The binder, a 123-residue nanobody, covered a mostly helical surface of an ArsR family transcriptional regulator from Gammaproteobacteria and extended onto a neighbouring strand. All structures and outcomes described here were computed, not measured.

Target sequence: MIEVQMNKDTATKVFESLSSGIRLDVWRLLVKAGLEGMVAGQLASELDIAPNTLSFHLKAMLHAGLISVEQEGRFLRYRGNIPLMLELIGYLTEECCSGHPEQCLDMRGTANCAPEVLPPLTSCNKEGCSS

Starting nanobody: QVQLVESGGGLVQAGGSLRLSCAASGATFILTIMTWFRQAPGKEREFVAAVLLEEDLTTYLPSVKGRFTISRDNAKNTVYLQMSSLKPEDTAVYYCGGERGRFDDGWEYEEYWGQGTQVTVSS

Modelled complex:
């Protein structure tokens, strides 16, 4: 997997790709599948949509870098690009609260996600830092 | 077997417009998605726009959205890329791609590419 530096251009490609109900559903299915991913037929069945419609949406997500594909014989297996999404979350929350993320502590407590996916509580962006 | 031929490229001033054409011939019924890509010298090929032929769904690279429009004429088996408000950054060889997409178990994927047409936008 080629690492892509998160920036405004990459972020807008991701948001454009996810601005579709079908593509959001695909993303969430692939996140649930984790490292195993899902073959195209499983995705089409789960979403109850025509295969050609699904292939169009998968193509858009591939070109945005949101997902990857691996050929397994006659089947195509898709996986979500979780590292990219984590980089996007970091990009969106970078320098939160004027560089004082501790001021957002109460808001972090209302988040419905694992602490590991949230930005660090400190303004330190280098190794050796702790909360 | 499908053959794709691009045309309509050329030299244009910034702010100008061009319309690219991609004519398909052969077993065109197998094409389900048509795509435009571009490649500037020294850069990787970049997705520009796509259309799902049976439902007329479209998607665009964000930097061209609002400036470029993909459309088609099924009677002529031709897909167009209408480009407006062109910028020097749009300078590239533009390629038309077509694909037979079937993502249920047990089918084969095929894709076809044209030779490309040069678009040069002067500042």
């Amino acid at each position: 997997m080629i690492e892509v530096q998160m920036n405004k251009d990459t972020a807008t490609k991701v948001f454009e790709s996810l601005s579709s109900g079908i593509r959001l559903d695909v993303w969430r299915l692939l996140v649930k599948a984790g490292l195993e991913g899902m073959v195209a037929g499983q995705l089409a069945s789960e979403l109850d949509i025509a295969p050609n419609t699904l292939s169009f949406h998968l193509k858009a997500m591939l070109h945005a870098g949101l997902i990857s594909v691996e050929q397994e014989g006659r089947f195509l297996r898709y996986r979500g690009n979780i590292p990219l999404m984590l980089e996007l979350i970091g990009y969106l929350t970078e320098e939160c609260c004027s560089g004082h993320p501790e001021q957002c502590l109460d808001m972090r407590g209302t988040a419905n996600c694992a602490p590991e996916v949230l930005p660090p509580l400190t303004s330190c962006n280098k190794e050796g830092c702790s909360s | 077997q499908v053959q794709l031929v691009e045309s309509g490229g050329g030299l244009v001033q910034a702010g100008g417009s061009l319309r690219l054409s991609c004519a398909a011939s052969g077993a065109t019924f197998i094409l389900t998605i048509m795509t435009w890509f571009r490649q500037a010298p020294g850069k990787e090929r970049e997705f520009v726009a796509a259309v799902l032929l049976e439902e007329d769904l479209t998607t665009y690279l964000p930097s061209v959205k609002g400036r470029f429009t993909i459309s088609r004429d099924n009677a002529k088996n031709t897909v167009y890329l209408q480009m407006s408000s062109l910028k020097p950054e749009d300078t590239a060889v533009y390629y038309c791609g077509g694909e037979r997409g079937r993502f249920d178990d047990g089918w084969e994927y095929e894709e076809y590419w044209g030779q490309g047409t040069q678009v040069t936008v002067s500042s």

Numbering runs sequentially along each chain rather than by an antibody scheme, and residues are the binder's unless assigned to the target. Each candidate was made from, and compared with, the current lead, initially the starting nanobody.

Candidate 1 combined V51F and E99W. V51 in CDR2 grazed target F56, while E99 in CDR3 formed a salt bridge with target K59. Predicted binding was greatly weakened, and no reliable pose emerged. Lost charge pairing or added bulk could have been responsible.

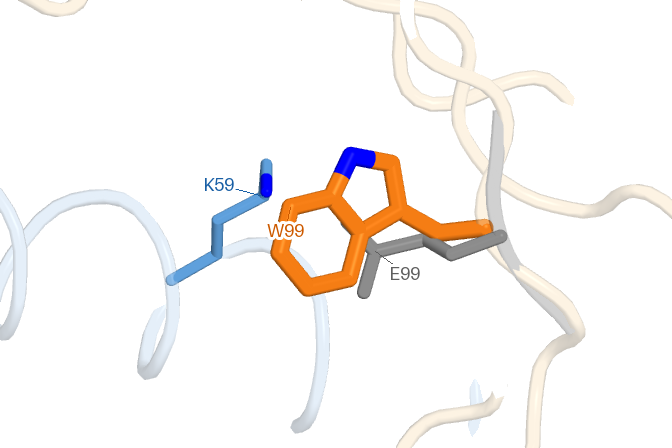
E99W overlaid on the earlier pose near target K59, with the old side chain gray, the new one orange and the target blue. Dashes in these pictures mark polar contacts in a single prediction; some don't hold up in repeat predictions, and the text doesn't count them.

Candidate 2 carried D105E, at a CDR3 position resting against target F75. The computed outcome was essentially no change. The longer acid found no stable partner, suggesting that the original contact mattered little.

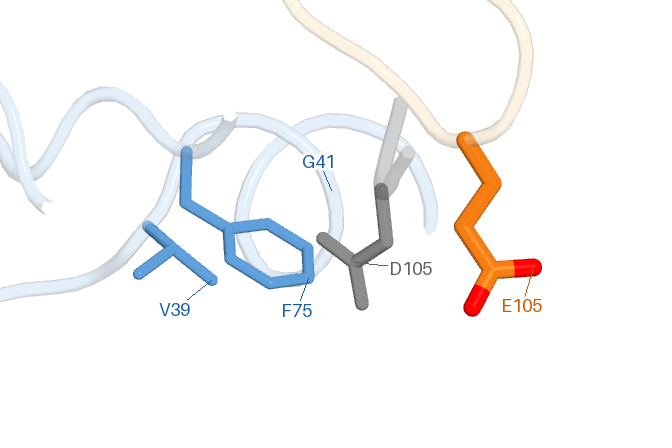
D105E beside target V39, G41 and F75.

Candidate 3 introduced L57I, G101S and D104T. L57 in CDR2 lay against target F56; in CDR3, G101 brushed target N52 and S55, and D104 brushed target G41. The complex was predicted to be less stable. Without a dependable pose, the cause remained unresolved.

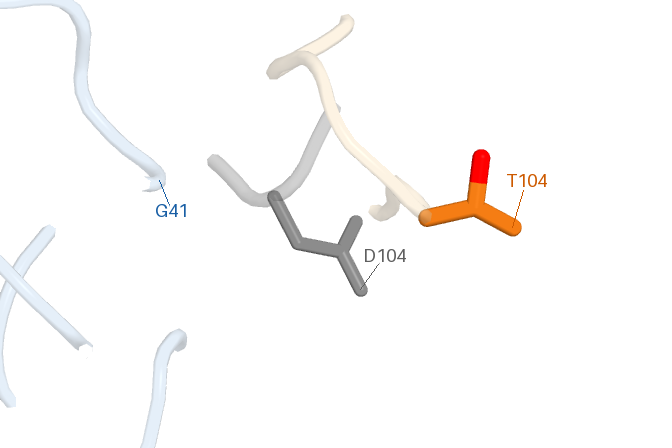
D104T overlaid on the earlier pose near target G41.

Candidate 4 tested G101I alone, replacing the glycine that skirted target N52 and S55. The variant lost predicted affinity. I101 met target S55 in a shifted pose, where D104 paired with target R74 and W107 reached target A40 and P51. F103, however, left target S55, so the two large side chains may have competed for room.

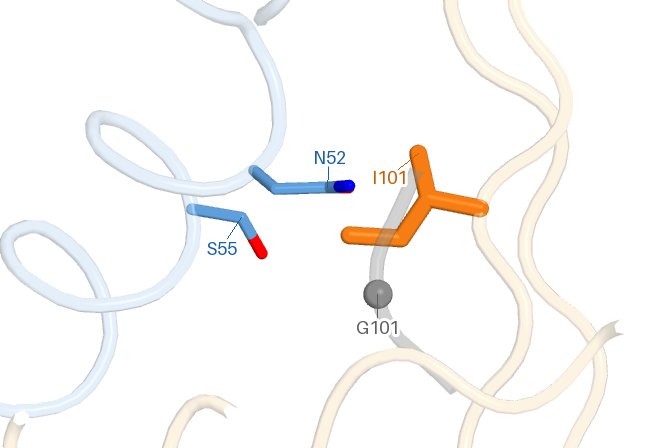
G101I beside target N52 and S55.

Candidate 5 altered CDR3 with E99D, F103V and D105E. The original residues contacted, respectively, target K59, target A40, S55 and Y78, and target F75. The modelled interface was more stable, and this became the current lead. D99 kept the salt bridge, V103 settled against target A40, P51, L54 and S55, and E105 grazed target R74. Valine may have fitted this largely nonpolar patch better, although its contribution was not isolated.

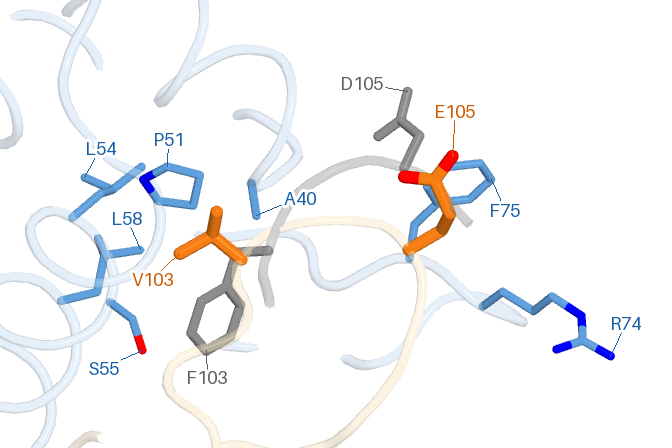
F103V and D105E with target A40, P51, L54, S55, R74 and F75.

Candidate 6 combined E55S, Y109I and E110Q. E55 in CDR2 lightly touched target T53; in CDR3, Y109 brushed target K59 and E110 formed a salt bridge with it. Predicted binding was left essentially unchanged. I109 stayed near the lysine, but S55 and Q110 of the binder had no lasting contacts. The pose moved, and gains at target N52 and F56 perhaps offset the losses.

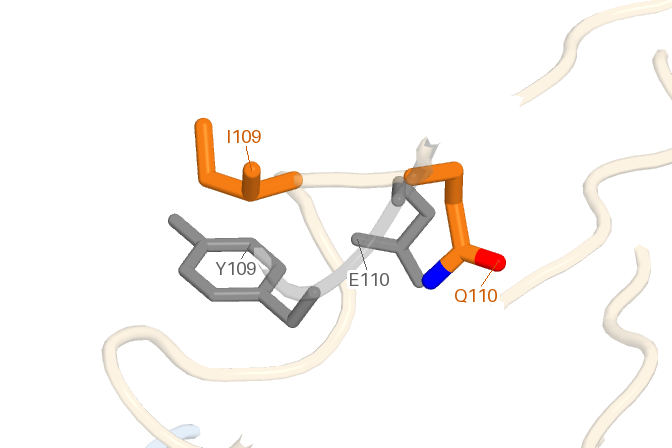
Y109I and E110Q, with the old binder overlaid on the new pose.

Candidate 7 placed E108L at a CDR3 position with no persistent target contact. The expected outcome for binding was little change. L108 reached target V69 and L76, but this extra nonpolar contact apparently brought no net benefit, and it was not kept.

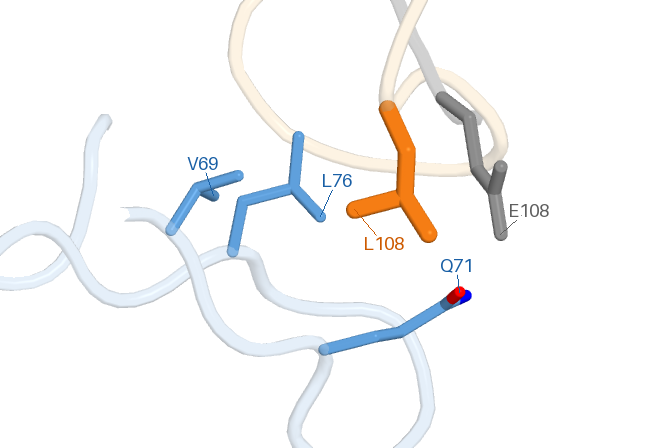
E108L beside target V69, Q71 and L76.

Candidate 8 introduced D99G, G106P and Y109F. D99 paired with target K59, which Y109 grazed, and G106 shared a backbone hydrogen bond with target R74. The computed complex was far less stable and could not be placed reliably. Glycine removed the charge and proline the backbone amide hydrogen, and either might also have reshaped CDR3.

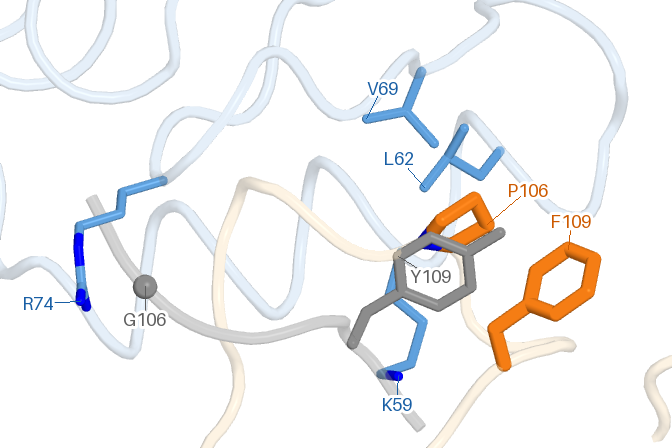
G106P and Y109F overlaid on the earlier pose near target K59, L62, V69 and R74.

Candidate 9 carried T35I and T59P. T35 in CDR1 had no consistent partner, whereas T59 in CDR2 leaned on target F56. The variant lost much predicted affinity and gave no trustworthy pose. Proline may have distorted the local backbone, though crowding by isoleucine could not be excluded.

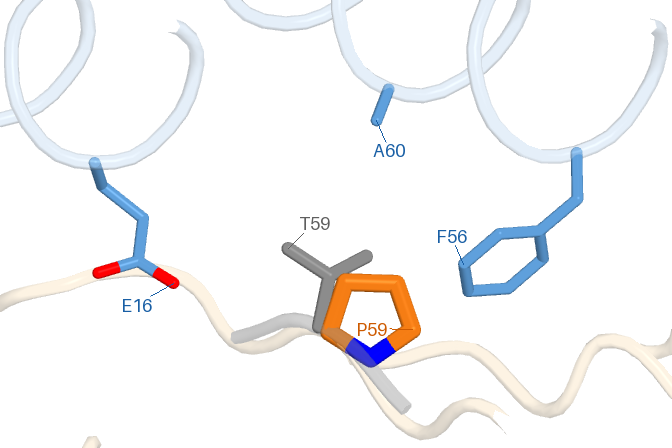
T59P overlaid on the earlier pose near target E16, F56 and A60.

Candidate 10 combined T35A, L57E and R102G. T35 lacked a firm contact, L57 rested on target F56, and R102 in CDR3 skimmed target S55. The modelled interface was less stable. E57 and G102 retained those contacts and others appeared, but E54 lost its hydrogen bond to target N52. Placing a carboxylate against an aromatic ring was plausibly unfavorable.

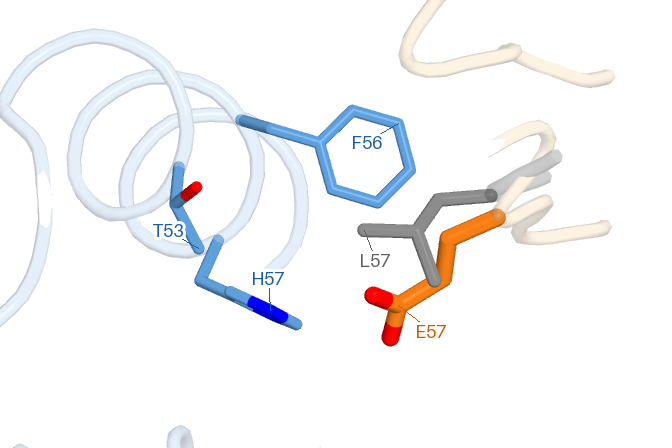
L57E beside target T53, F56 and H57.

Candidate 11 paired T32S with G101I. T32 in CDR1 just reached target N52, and the G101 backbone hydrogen-bonded to target S55. Predicted binding improved, and both mutations entered the current lead. In a shifted pose, S32 and E54 pressed against target N52, I101 replaced V103 against target S55, and W107 gained target A40 and G41. G101I had been unfavorable in candidate 4, so its effect may have depended on the smaller residue at 103, or T32S may have supplied the gain.

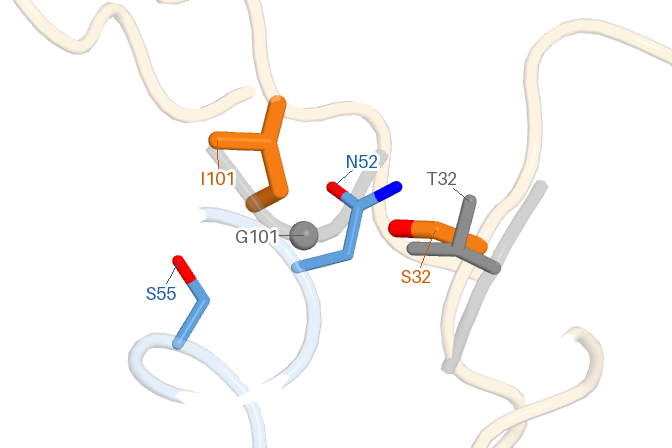
G101I and T32S beside target N52 and S55.

Candidate 12 introduced I101H and V103A, at residues lying against target S55 and P51, respectively. The computed outcome was a decline. H101 still met target S55, and A103 contacted target L54 and S55, adding a backbone hydrogen bond to the latter, but S32 lost its packing against target N52. The branched aliphatic pair may have filled this region better.

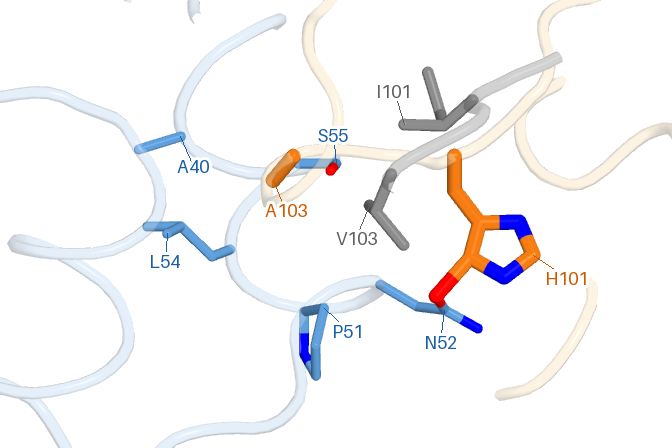
V103A and I101H near target P51, N52, L54 and S55, with the old binder overlaid on the new pose.

Candidate 13 carried I33L and L52M. I33 in CDR1 contacted target S55, F56 and K59, and L52 in CDR2 covered target N52, T53 and F56. The complex was predicted to be less stable. M52 kept the same partners, but L33 lost target S55 and E54 disengaged from target N52. Even conservative changes of shape seemed to disturb the fit here.

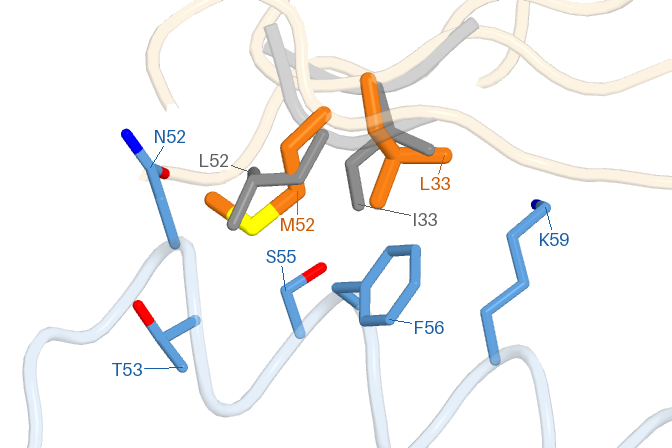
I33L and L52M with target N52, T53, S55, F56 and K59.

Candidate 14 combined I33W and W107L. I33 touched target S55, F56 and K59, while W107 in CDR3 spanned target A40, G41, A44, P51, L54 and S55. Predicted affinity fell sharply. W33 preserved its position's contacts, but L107 reached only target A40, and S32 and E54 withdrew from target N52. Leucine probably could not replace the broad indole, and bulk at 33 may have added to the loss.

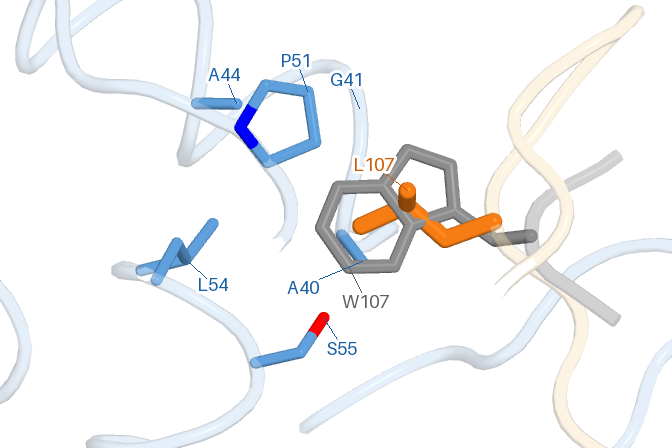
W107L with target A40, G41, A44, P51, L54 and S55.

Candidate 15 tested Y109I alone. Y109 hydrogen-bonded to target K59 and lay against target L76. The modelled interface was more stable, making this the current lead. I109 retained target L76, while T35 gained a hydrogen bond to target K59, S32 gained one to target N52, and K65 packed against target E16. The smaller residue may have let its neighbours settle. In candidate 6, the different background or the removal of two acids could have hidden such a benefit.

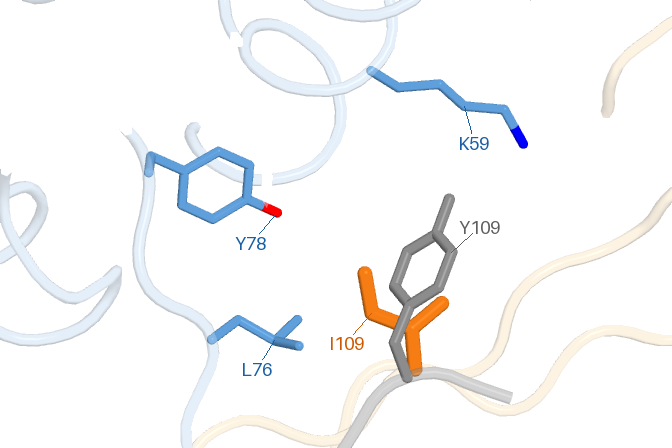
Y109I beside target K59, L76 and Y78.

Candidate 16 introduced L52W and W107V. L52 contacted target N52, T53 and F56; W107 covered the target's A40 and P51 patch and hydrogen-bonded to target S55 and, through the backbone, R74. Predicted binding was severely weakened, with no credible pose. Crowding at 52 and an unfilled space at 107 were both possible causes.

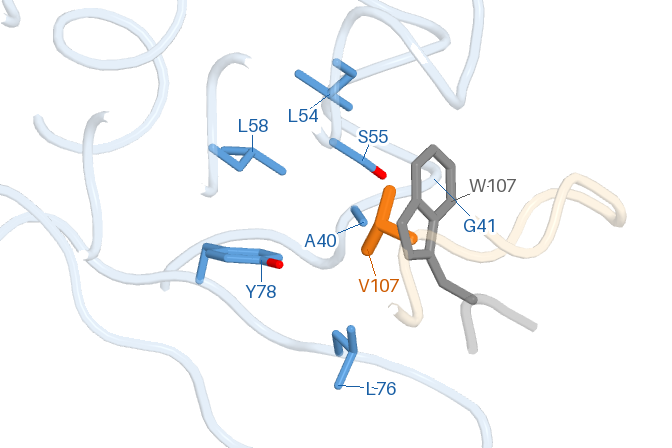
W107V overlaid on the earlier pose near target A40, G41, L54 and S55.

The best design was candidate 15, carrying T32S, E99D, G101I, F103V, D105E and Y109I. Its interface was confidently modelled, and its predicted binding was far better than that of the starting nanobody.

Final sequence: QVQLVESGGGLVQAGGSLRLSCAASGATFILSIMTWFRQAPGKEREFVAAVLLEEDLTTYLPSVKGRFTISRDNAKNTVYLQMSSLKPEDTAVYYCGGDRIRVDEGWEIEEYWGQGTQVTVSS

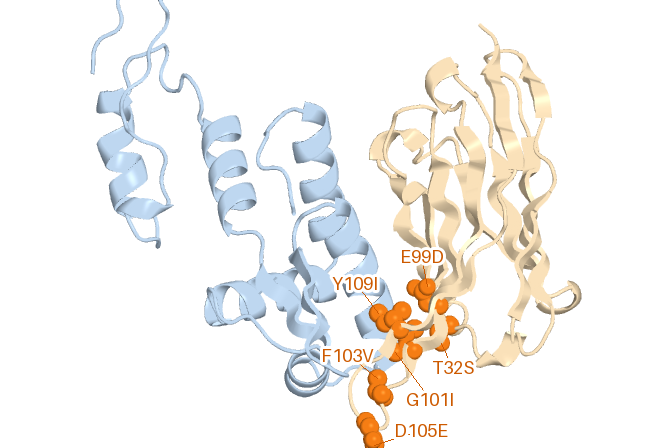
The final complex, with the target pale blue, the binder pale orange and side chains differing from the start as orange spheres.

Overall, the predictions favored moderately sized, uncharged side chains around target F56, supplied by I33, L52, L57 and T59. Polar partners bordered this core: S32 and E54 for target N52, and T35 with an acid at 99 for target K59. In CDR3, they favored the broad ring of W107 over target A40, G41, A44, P51 and L54, with branched aliphatic residues at 101, 103 and 109 against target S55, P51 and L76. The framework contributed F37 and F47 at target H63 and K65 at target E16, although these positions were never varied.

The predictions disfavored candidates with tryptophan at 33 or 52, a smaller residue at 107, no acid at 99, an acid at 57, or proline at 59 or 106. Each of these came with other mutations, so individual blame remained an inference. Added contacts alone did not ensure better predicted binding, and the same mutation could fare differently as its neighbours changed.